The target, a muconolactone isomerase domain-containing protein from Bacteroidota, has this sequence: MNRIAVLITMHFDNSKGNFEELRQKEMAHIMNWKENELLDGFFIKSDKDGAMIIFKNIPLQDVVKKVEALPFYPYMQEVRYLNFDKIF
The starting binder is an antibody Fv, its heavy chain (HC) and light chain (LC) each numbered sequentially from the first residue shown: VH: QVQLVQSGAEVKKPGSSVKVSCKASGGSFSDYDISWVRQAPGQGLEWMGGIIPISGRANYAQKFQGRVTITADESTSTAYMELSSLRSEDTAVYYCARGSPQSPLSLGIWGQGTMVTVSS VL: DIQMTQSPSTLSASVGDRVTITCRASRDILVLLAWYQQKPGKAPKLLIYLTDRLESGVPSRFSGSGSGTEFTLTISSLQPDDFATYYCQQVLSRYSRTFGGGTKVEIK

The predicted pose of the binder on its target:
Amino acid sequence: MNRIAVLITMHFDNSKGNFEELRQKEMAHIMNWKENELLDGFFIKSDKDGAMIIFKNIPLQDVVKKVEALPFYPYMQEVRYLNFDKIF
Amino acid sequence: QVQLVQSGAEVKKPGSSVKVSCKASGGSFSDYDISWVRQAPGQGLEWMGGIIPISGRANYAQKFQGRVTITADESTSTAYMELSSLRSEDTAVYYCARGSPQSPLSLGIWGQGTMVTVSS
Amino acid sequence: DIQMTQSPSTLSASVGDRVTITCRASRDILVLLAWYQQKPGKAPKLLIYLTDRLESGVPSRFSGSGSGTEFTLTISSLQPDDFATYYCQQVLSRYSRTFGGGTKVEIK
């Protein structure tokens, strides 16, 4: 079964604005994906400067579009996409 | 309709610096990638670097690291590219371009270009 | 540092011909590739993003394919308006977005 892991790092020093509103909008996207069975996992880094998102049932090009549409995308320092075949 | 309007042509001496401006109008600025791309006469396109204005972080192609500075002013919707220690091989048209809504790292909207001539 | 090798550097074709341009990446760039068209004296124009997605307003005779390290741009039936230079660009990350060397399409 095909899976796509997205590894995200953020860089948030000296940023402007209220990040709590952005975070809530971002979580709404994540929850929508979970409700549509597009996620196999969502992990936030312990120091809060990144995340890992595991997608299922969606081709890579659409994963890229979904990540690039996230409210925090302008603050993502690095985004890596990794293709996996789920063995078990 | 989003437009990018660049500052006018410049003639510079070797060793000097040039600063080109790129003003956005008719659309979003702060959360889109603004890249700088140059093209020497008769040559191909060369990505120099870019910035997403709301993050304030610029990224530079390794070839230009140390000579180029890219900045953005959100209040005026204007991006700037400054290239220092100019040489004759820096003679080129310099474009600014904005990311596409559908693919932010792909350059969907382009300025008209700014000719920079470096001559002794 | 990802090198993009584009071929051919120049091609001549007649109106109505099927034209194919190739682009090769020095390492895996997944599907993160864009194609641009540039006419003399004009800024480049985005044609295709994410390998095979047409930018709004781009005619359907343009198509893209590929993944990993090998990519193609195809013009199914060349029109007079398609006389131009075409560039690929890898967009794997914000830090490096290298263009190919370009392919000049000349109308024969």
Both the structures and the outcomes described here are computational predictions, worked out from modelled interfaces and not measured by experiment.

The first mutant carries a change in CDR1 of the heavy chain, HC Asp31 to Tyr. In the starting design, which serves as the current lead, this aspartate only grazes the target's Pro74. The change replaces a small, negatively charged side chain with a large aromatic one. In terms of binding the target, Asp31 to Tyr presumably makes the binder inferior to the current lead, so HC Asp31 stays. The model does not settle on a position for the tyrosine. A ring can often stack well against a proline, but here the added bulk probably finds no good place to rest.

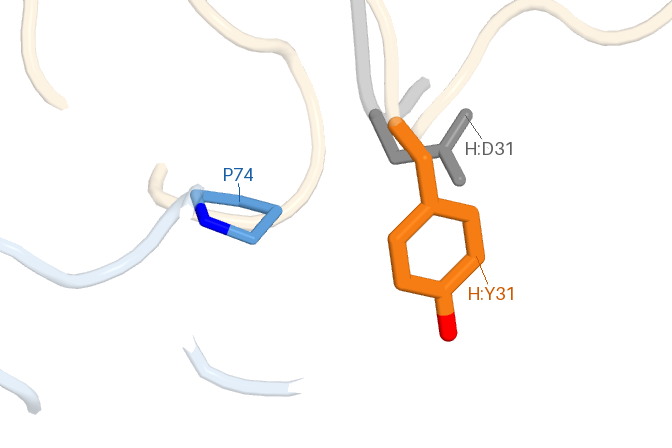
HC Asp31 to Tyr, with the old side chain in gray, the new one in orange and the target's Pro74 in blue. Only one of the repeated predictions is pictured each time, with dashes for its possible hydrogen bonds; the description keeps to bonds found in a majority of the models.

The next mutant has HC Arg57 to Leu, in CDR2. The arginine lies against the target's Gln77, and the change swaps a long, positively charged side chain for a shorter, greasy one. Binding after Arg57 to Leu is predicted to be much stronger, and the mutant becomes the current lead. Leu57 still packs against Gln77 and now reaches the target's His11 as well. Nearby, HC Ser55 gains a hydrogen bond to the backbone of Pro74 and packs against Tyr75. A likely reason is that an uncharged side chain suits this patch better than arginine, which had no acidic partner here.

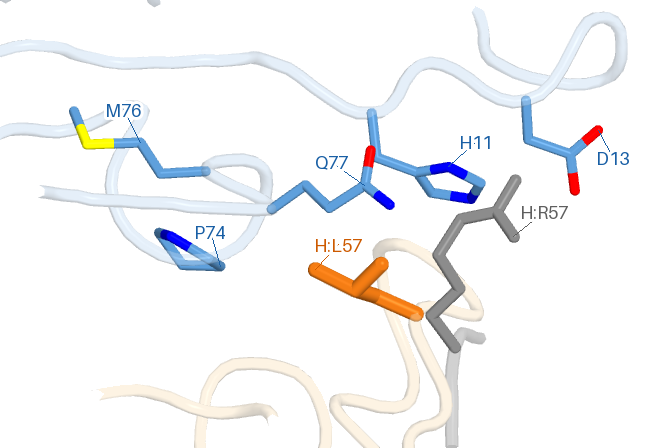
HC Arg57 to Leu, shown with the target's His11, Pro74 and Gln77 among the residues drawn.

Now the light chain: the change is LC Leu30 to Val, in CDR1. Leu30 packs against two target residues, Leu60 and Tyr81. Valine is also greasy, but shorter. Set against the current lead, the Leu30 to Val mutant is computed to be far worse, and LC Leu30 is kept. The valine still meets Leu60 but no longer touches Tyr81. The inference is about size: valine has the right polarity but is probably too small to fill the space between these two residues.

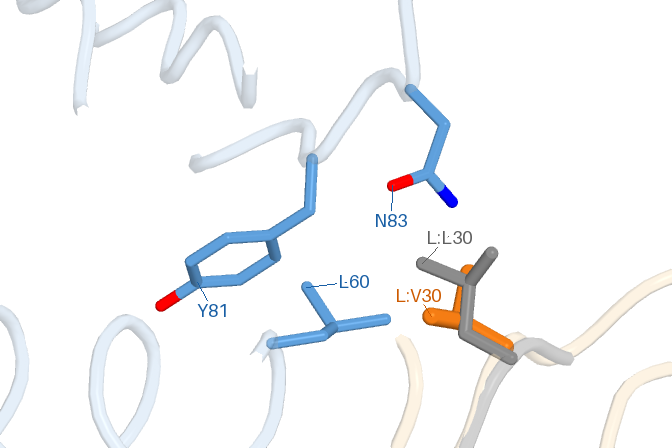
LC Leu30 to Val, shown with the target's Leu60, Tyr81 and Asn83.

Two positions along the same loop, the next mutant has LC Leu32 to Asn. Leu32 packs against the target's Val64 and Tyr81, and asparagine is close to it in size but polar. In the model, Leu32 to Asn seems to hurt binding badly, so the leucine remains in the current lead. No reliable placement emerges for the asparagine. Its polar amide is probably a poor match for the greasy surface that Leu32 covers.

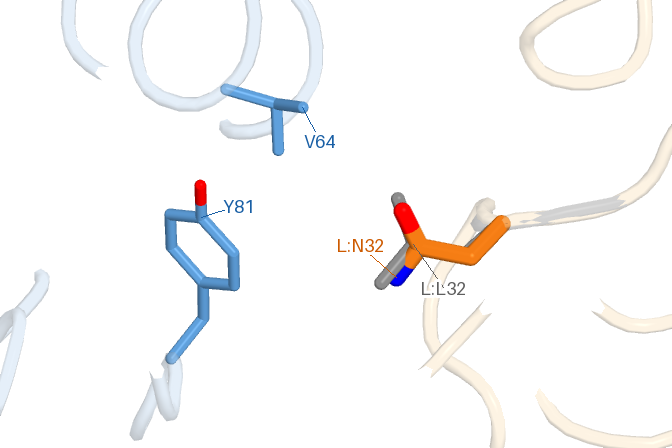
LC Leu32 to Asn, with the mutant laid onto the earlier design's pose beside the target's Val64 and Tyr81.

In CDR3 of the light chain, the change is LC Tyr95 to Arg. Tyr95 packs against the target's Glu78. Here an aromatic side chain gives way to a long, positively charged one, facing an acidic residue. Provided Tyr95 to Arg is present, the binder's predicted hold on the target stays about the same. The tyrosine is retained. Arg95 does form a salt bridge with Glu78, as opposite charges would suggest, but this presumably does no more than make up for the packing it replaces.

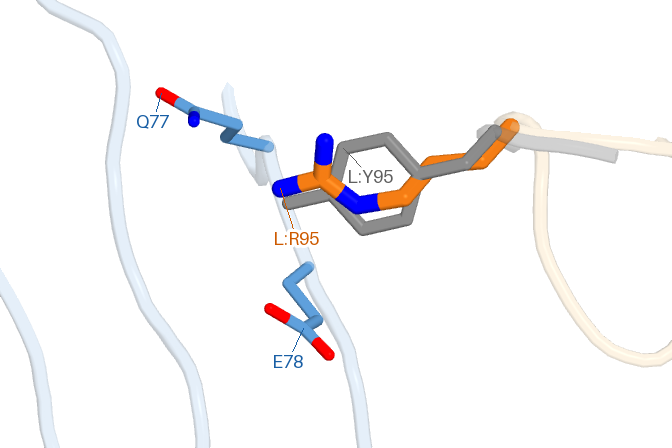
LC Tyr95 to Arg, shown with the target's Gln77 and Glu78.

Back in CDR2 of the heavy chain, the next mutant has HC Ser55 to Asp. In the current lead, Ser55 makes a hydrogen bond to the backbone of the target's Pro74 and packs against Tyr75. Aspartate is somewhat larger and carries a negative charge. The predicted engagement of the target by the Ser55 to Asp mutant wanes sharply, and serine stays. Asp55 keeps its contact with Tyr75 and gains a hydrogen bond to His11, but it gives up the one to Pro74. Around it, HC Leu57 loses Gln77, while LC Arg94 picks up a hydrogen bond to the Pro74 backbone. The new bonds apparently do not repay what is lost.

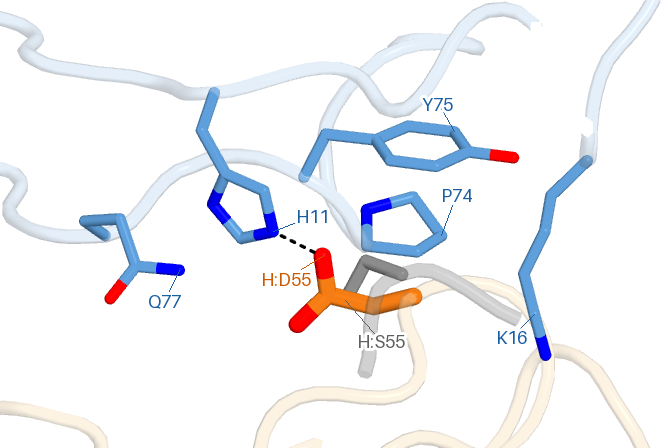
HC Ser55 to Asp, shown with the target's His11, Pro74, Tyr75 and Gln77 among the residues drawn.

The same serine is changed again, this time HC Ser55 to Arg. The starting contacts are as before: a hydrogen bond to the Pro74 backbone and packing against Tyr75. Arginine is far longer than serine and positively charged. In terms of binding the target, Ser55 to Arg presumably makes the binder far inferior to the current lead, which therefore keeps its serine. The arginine has no dependable position in the model, so neither of serine's contacts can be counted on. The side chain is probably too large for a spot that a small one fills.

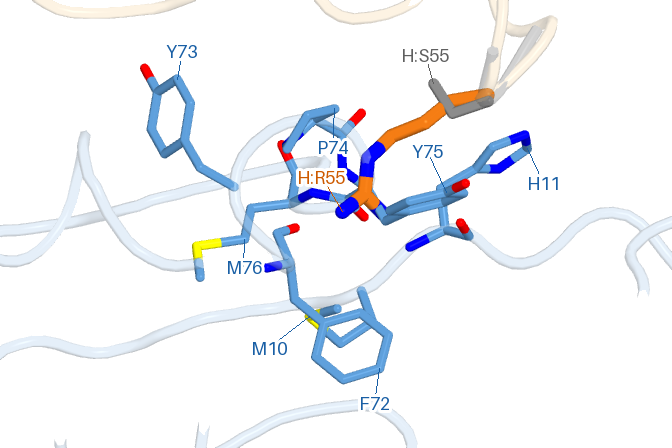
HC Ser55 to Arg, with the mutant laid onto the earlier design's pose near target residues including Pro74 and Tyr75.

In CDR3 of the light chain, the change is LC Arg94 to Tyr. In the current lead's model, Arg94 makes only slight contact with the target's Met76 and Gln77. The change trades a flexible, charged side chain for an aromatic one. Binding after Arg94 to Tyr is predicted to be much weaker, and the arginine is kept. Tyr94 cannot be placed with any certainty. The light contacts of Arg94 do not account for so large a loss, so the cause remains open.

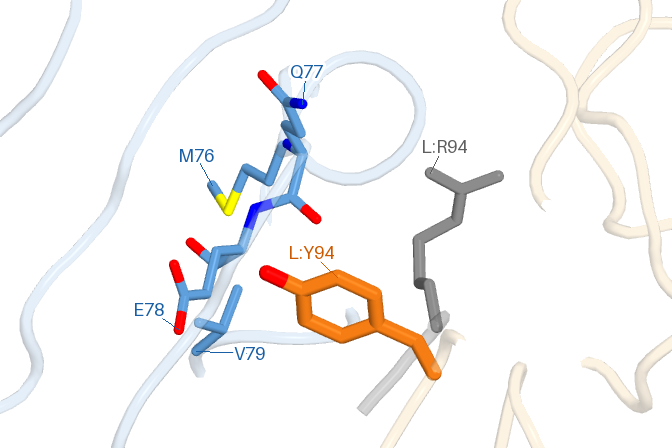
LC Arg94 to Tyr, with the mutant laid onto the earlier design's pose near the target's Met76, Gln77, Glu78 and Val79.

HC Ser55 comes up once more, now as Ser55 to Asn. The serine still bonds to the Pro74 backbone and packs against Tyr75. Asparagine is larger but, unlike aspartate or arginine, uncharged. Set against the current lead, the Ser55 to Asn mutant is computed to be worse, though not by the wide margin seen with those two. Serine stays again. Asn55 preserves the hydrogen bond to Pro74 and touches His11, but its packing against Tyr75 is gone. Size is the likely issue, since asparagine brings no charge and still fails to keep both of serine's contacts.

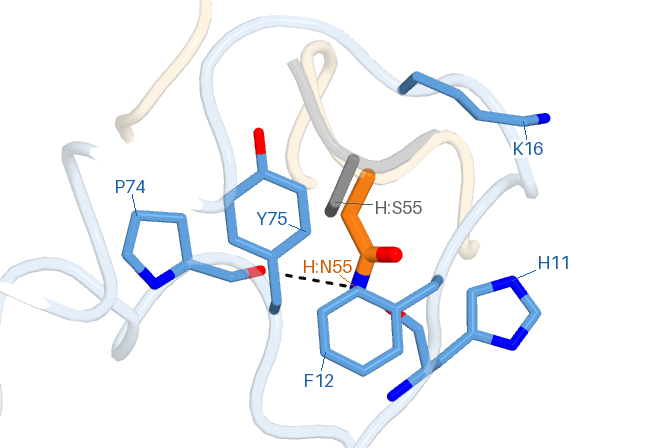
HC Ser55 to Asn, shown with the target's His11, Pro74 and Tyr75 among the residues drawn.

LC Leu32 is also revisited, as Leu32 to Pro. The leucine packs against the target's Val64 and Tyr81. Proline is nonpolar too, but it is smaller and makes the backbone more rigid. In the model, Leu32 to Pro seems to hurt binding badly, and the leucine is retained. Pro32 still meets Val64 but not Tyr81. Its neighbor LC Val31 loses both Leu60 and Gln61, while on the other chain HC Leu57 gains a contact with Tyr75. Being greasy is evidently not enough here; proline's rigidity probably disturbs the loop that holds Val31 in place.

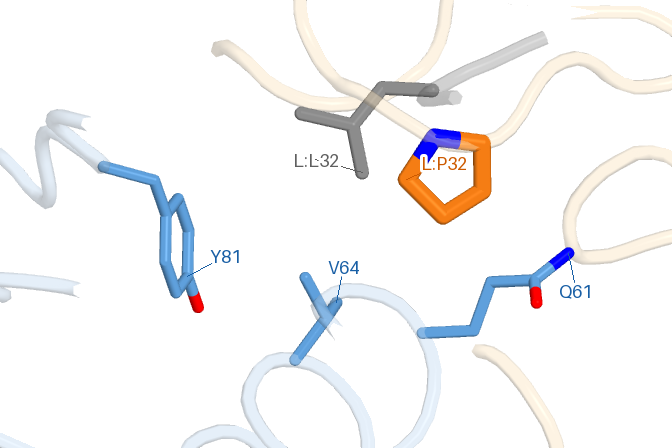
LC Leu32 to Pro, shown with the target's Gln61, Val64 and Tyr81.

The next mutant takes up CDR3 of the heavy chain, with HC Pro104 to Arg. Pro104 packs against the target's Glu68 and Tyr73. The change puts a long, positively charged side chain where a compact, rigid one was. Provided Pro104 to Arg is present, the binder's predicted hold on the target tightens, and this mutant becomes the current lead, carrying Leu57 and Arg104 together. Arg104 keeps the packing against both residues and adds a hydrogen bond from its own backbone to Glu68. A positive charge beside an acidic residue is also likely to be favorable, although the model shows no distinct salt bridge.

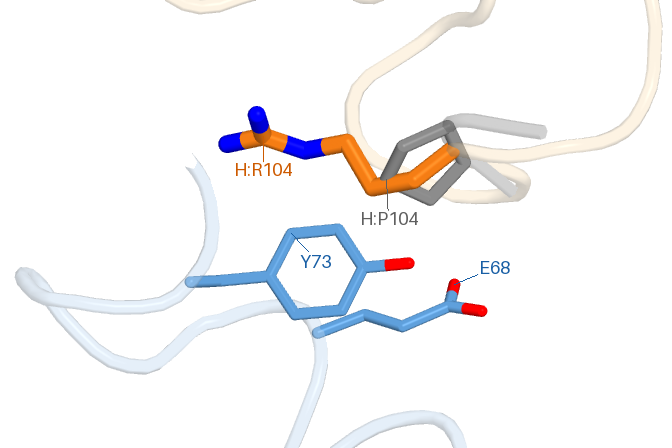
HC Pro104 to Arg, shown with the target's Glu68 and Tyr73.

Right beside it, the change is HC Ser103 to Gly. Ser103 makes only a marginal contact with the target's Glu68, and glycine removes the side chain altogether. The predicted engagement of the target by the Ser103 to Gly mutant persists about unchanged, and serine is kept. Gly103 brushes Glu68 just as lightly, while the side chain of HC Arg104 gains a hydrogen bond to the Glu68 backbone. The serine side chain was probably contributing little, and the extra bond next door brings no visible benefit.

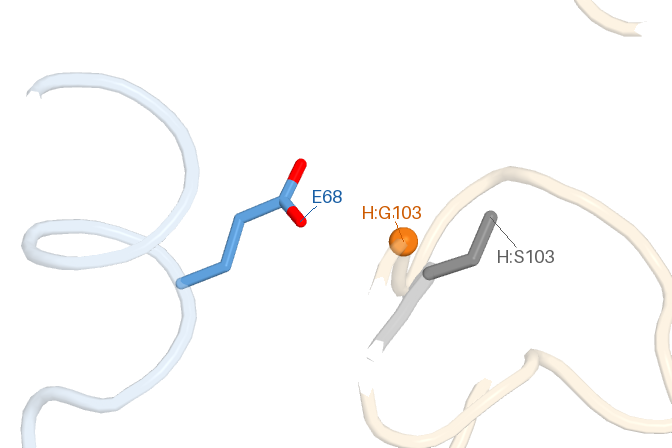
HC Ser103 to Gly, shown with the target's Glu68.

In CDR2 of the heavy chain, the next mutant has HC Ile52 to Val. Ile52 packs against the target's Pro74. Valine has the same branched, greasy character and is one carbon shorter. In terms of binding the target, Ile52 to Val presumably makes the binder superior to the current lead, so Val52 is carried forward with Leu57 and Arg104. Val52 packs against Pro74 just as isoleucine did. The contacts therefore do not explain the gain; a slightly better fit for the smaller side chain is possible, but the model does not show it.

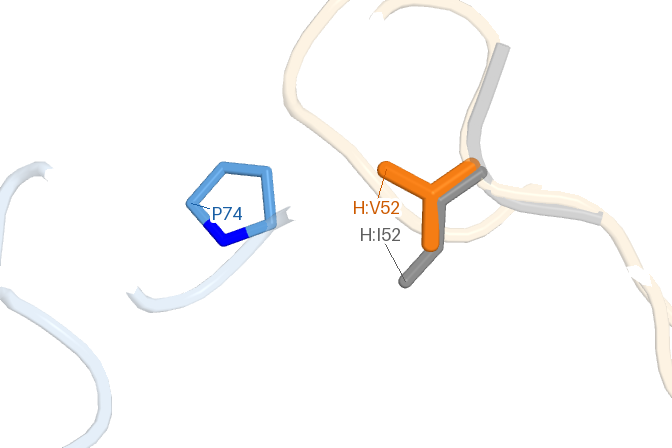
HC Ile52 to Val, shown with the target's Pro74.

The light chain's CDR2 is next, with LC Asp52 to Asn. Asp52 makes a hydrogen bond to the target's Gln61. Asparagine is nearly the same size and can still form hydrogen bonds, but it has no charge. Binding after Asp52 to Asn is predicted to be about the same, and the aspartate remains. Asn52 makes the same hydrogen bond to Gln61. Since Gln61 is itself neutral, the negative charge probably adds little.

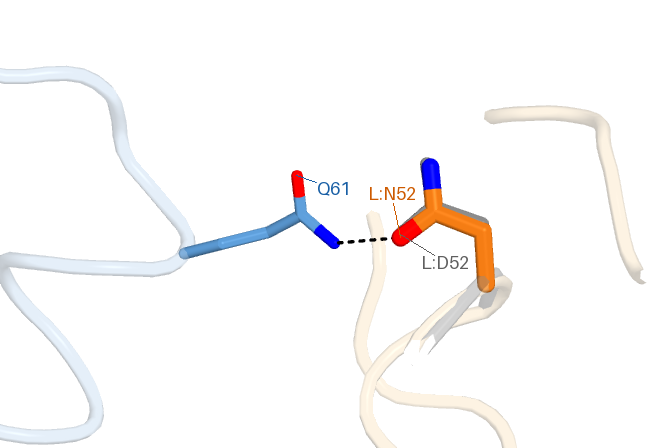
LC Asp52 to Asn, shown with the target's Gln61.

In CDR1 of the heavy chain, the change is HC Asp33 to His. Asp33 has only a faint contact with the target's Tyr73. Histidine is larger, carries a ring and lacks the negative charge. Set against the current lead, the Asp33 to His mutant is computed to be far worse, and Asp33 stays. His33 makes no steady contact with the target, and the losses spread: HC Leu57 drops Gln77, LC Leu32 drops Tyr81 and LC Arg94 drops Tyr73. The larger ring probably disturbs how the loops sit, so Asp33 may matter more for its neighbors than for its own contact.

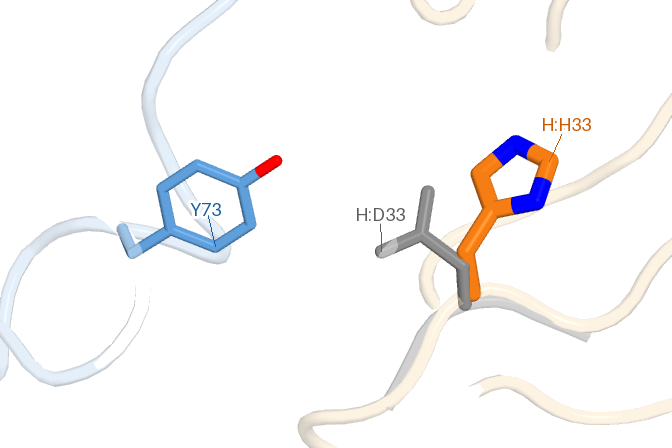
HC Asp33 to His, shown with the target's Tyr73.

LC Tyr95 now changes to Phe. In the current lead, Tyr95 packs against the target's Gln77 and Glu78. Phenylalanine keeps the ring and loses only the hydroxyl group. In the model, Tyr95 to Phe seems not to matter for binding, and the tyrosine is kept. Phe95 packs against the same two residues. The hydroxyl is probably not important here, which fits the modelled packing.

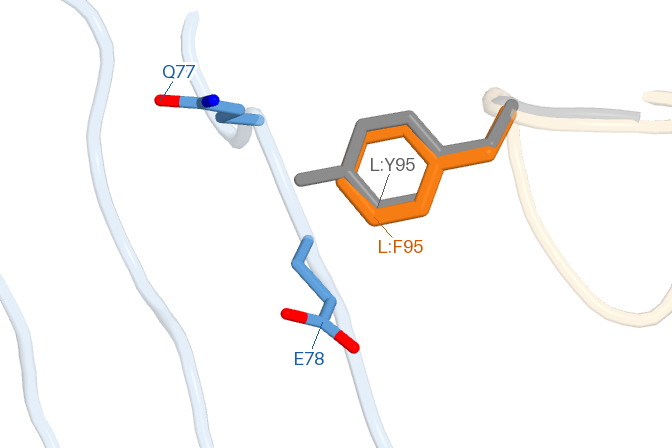
LC Tyr95 to Phe, shown with the target's Gln77 and Glu78.

The best design overall is thus the lead with HC Arg57 to Leu, HC Pro104 to Arg and HC Ile52 to Val, and it is predicted to bind far better than the starting design: VH: QVQLVQSGAEVKKPGSSVKVSCKASGGSFSDYDISWVRQAPGQGLEWMGGIVPISGLANYAQKFQGRVTITADESTSTAYMELSSLRSEDTAVYYCARGSPQSRLSLGIWGQGTMVTVSS VL: DIQMTQSPSTLSASVGDRVTITCRASRDILVLLAWYQQKPGKAPKLLIYLTDRLESGVPSRFSGSGSGTEFTLTISSLQPDDFATYYCQQVLSRYSRTFGGGTKVEIK

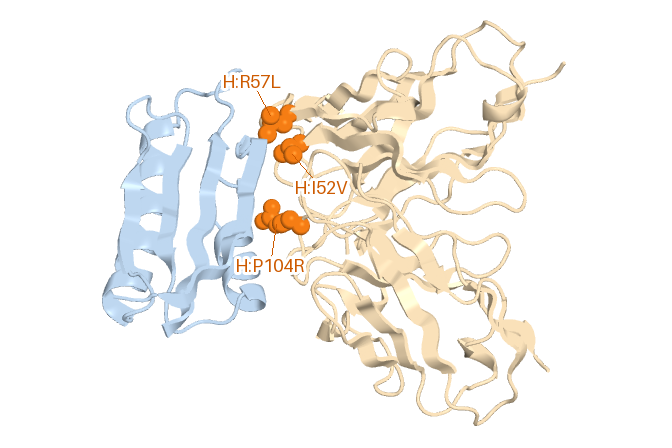
The whole final complex, with the target in pale blue, the binder in pale orange and the side chains that differ from the start as orange spheres.

What this target wants, as far as the predictions go, is a binder that matches two kinds of surface. On the heavy chain, CDR2 covers Pro74, Tyr75, Gln77 and His11. Position 52 favors a compact, branched, greasy side chain, with valine ahead of isoleucine. Position 57 favors leucine over arginine. Position 55 favors a small side chain that can bond to the Pro74 backbone while packing against Tyr75; aspartate, asparagine and arginine all fare worse than serine. In CDR3, arginine at 104 suits the surface around Glu68 and Tyr73, while trimming serine to glycine at 103 hardly matters.

On the light chain, positions 30 and 32 carry a greasy contact with Leu60, Val64 and Tyr81. Both favor leucine: a shorter side chain at 30 is costly, as is a polar or rigid one at 32. Position 52 needs a hydrogen bond to Gln61 but apparently no charge. Position 95 accepts tyrosine, phenylalanine or arginine about equally.

The predictions advise against bulk at HC 55 and against aromatic replacements at HC 31, HC 33 and LC 94. The last two are a useful warning: the original residues touch the target only lightly in the models being changed, yet replacing them is predicted to be very costly. A faint contact is not proof that a position is free to change.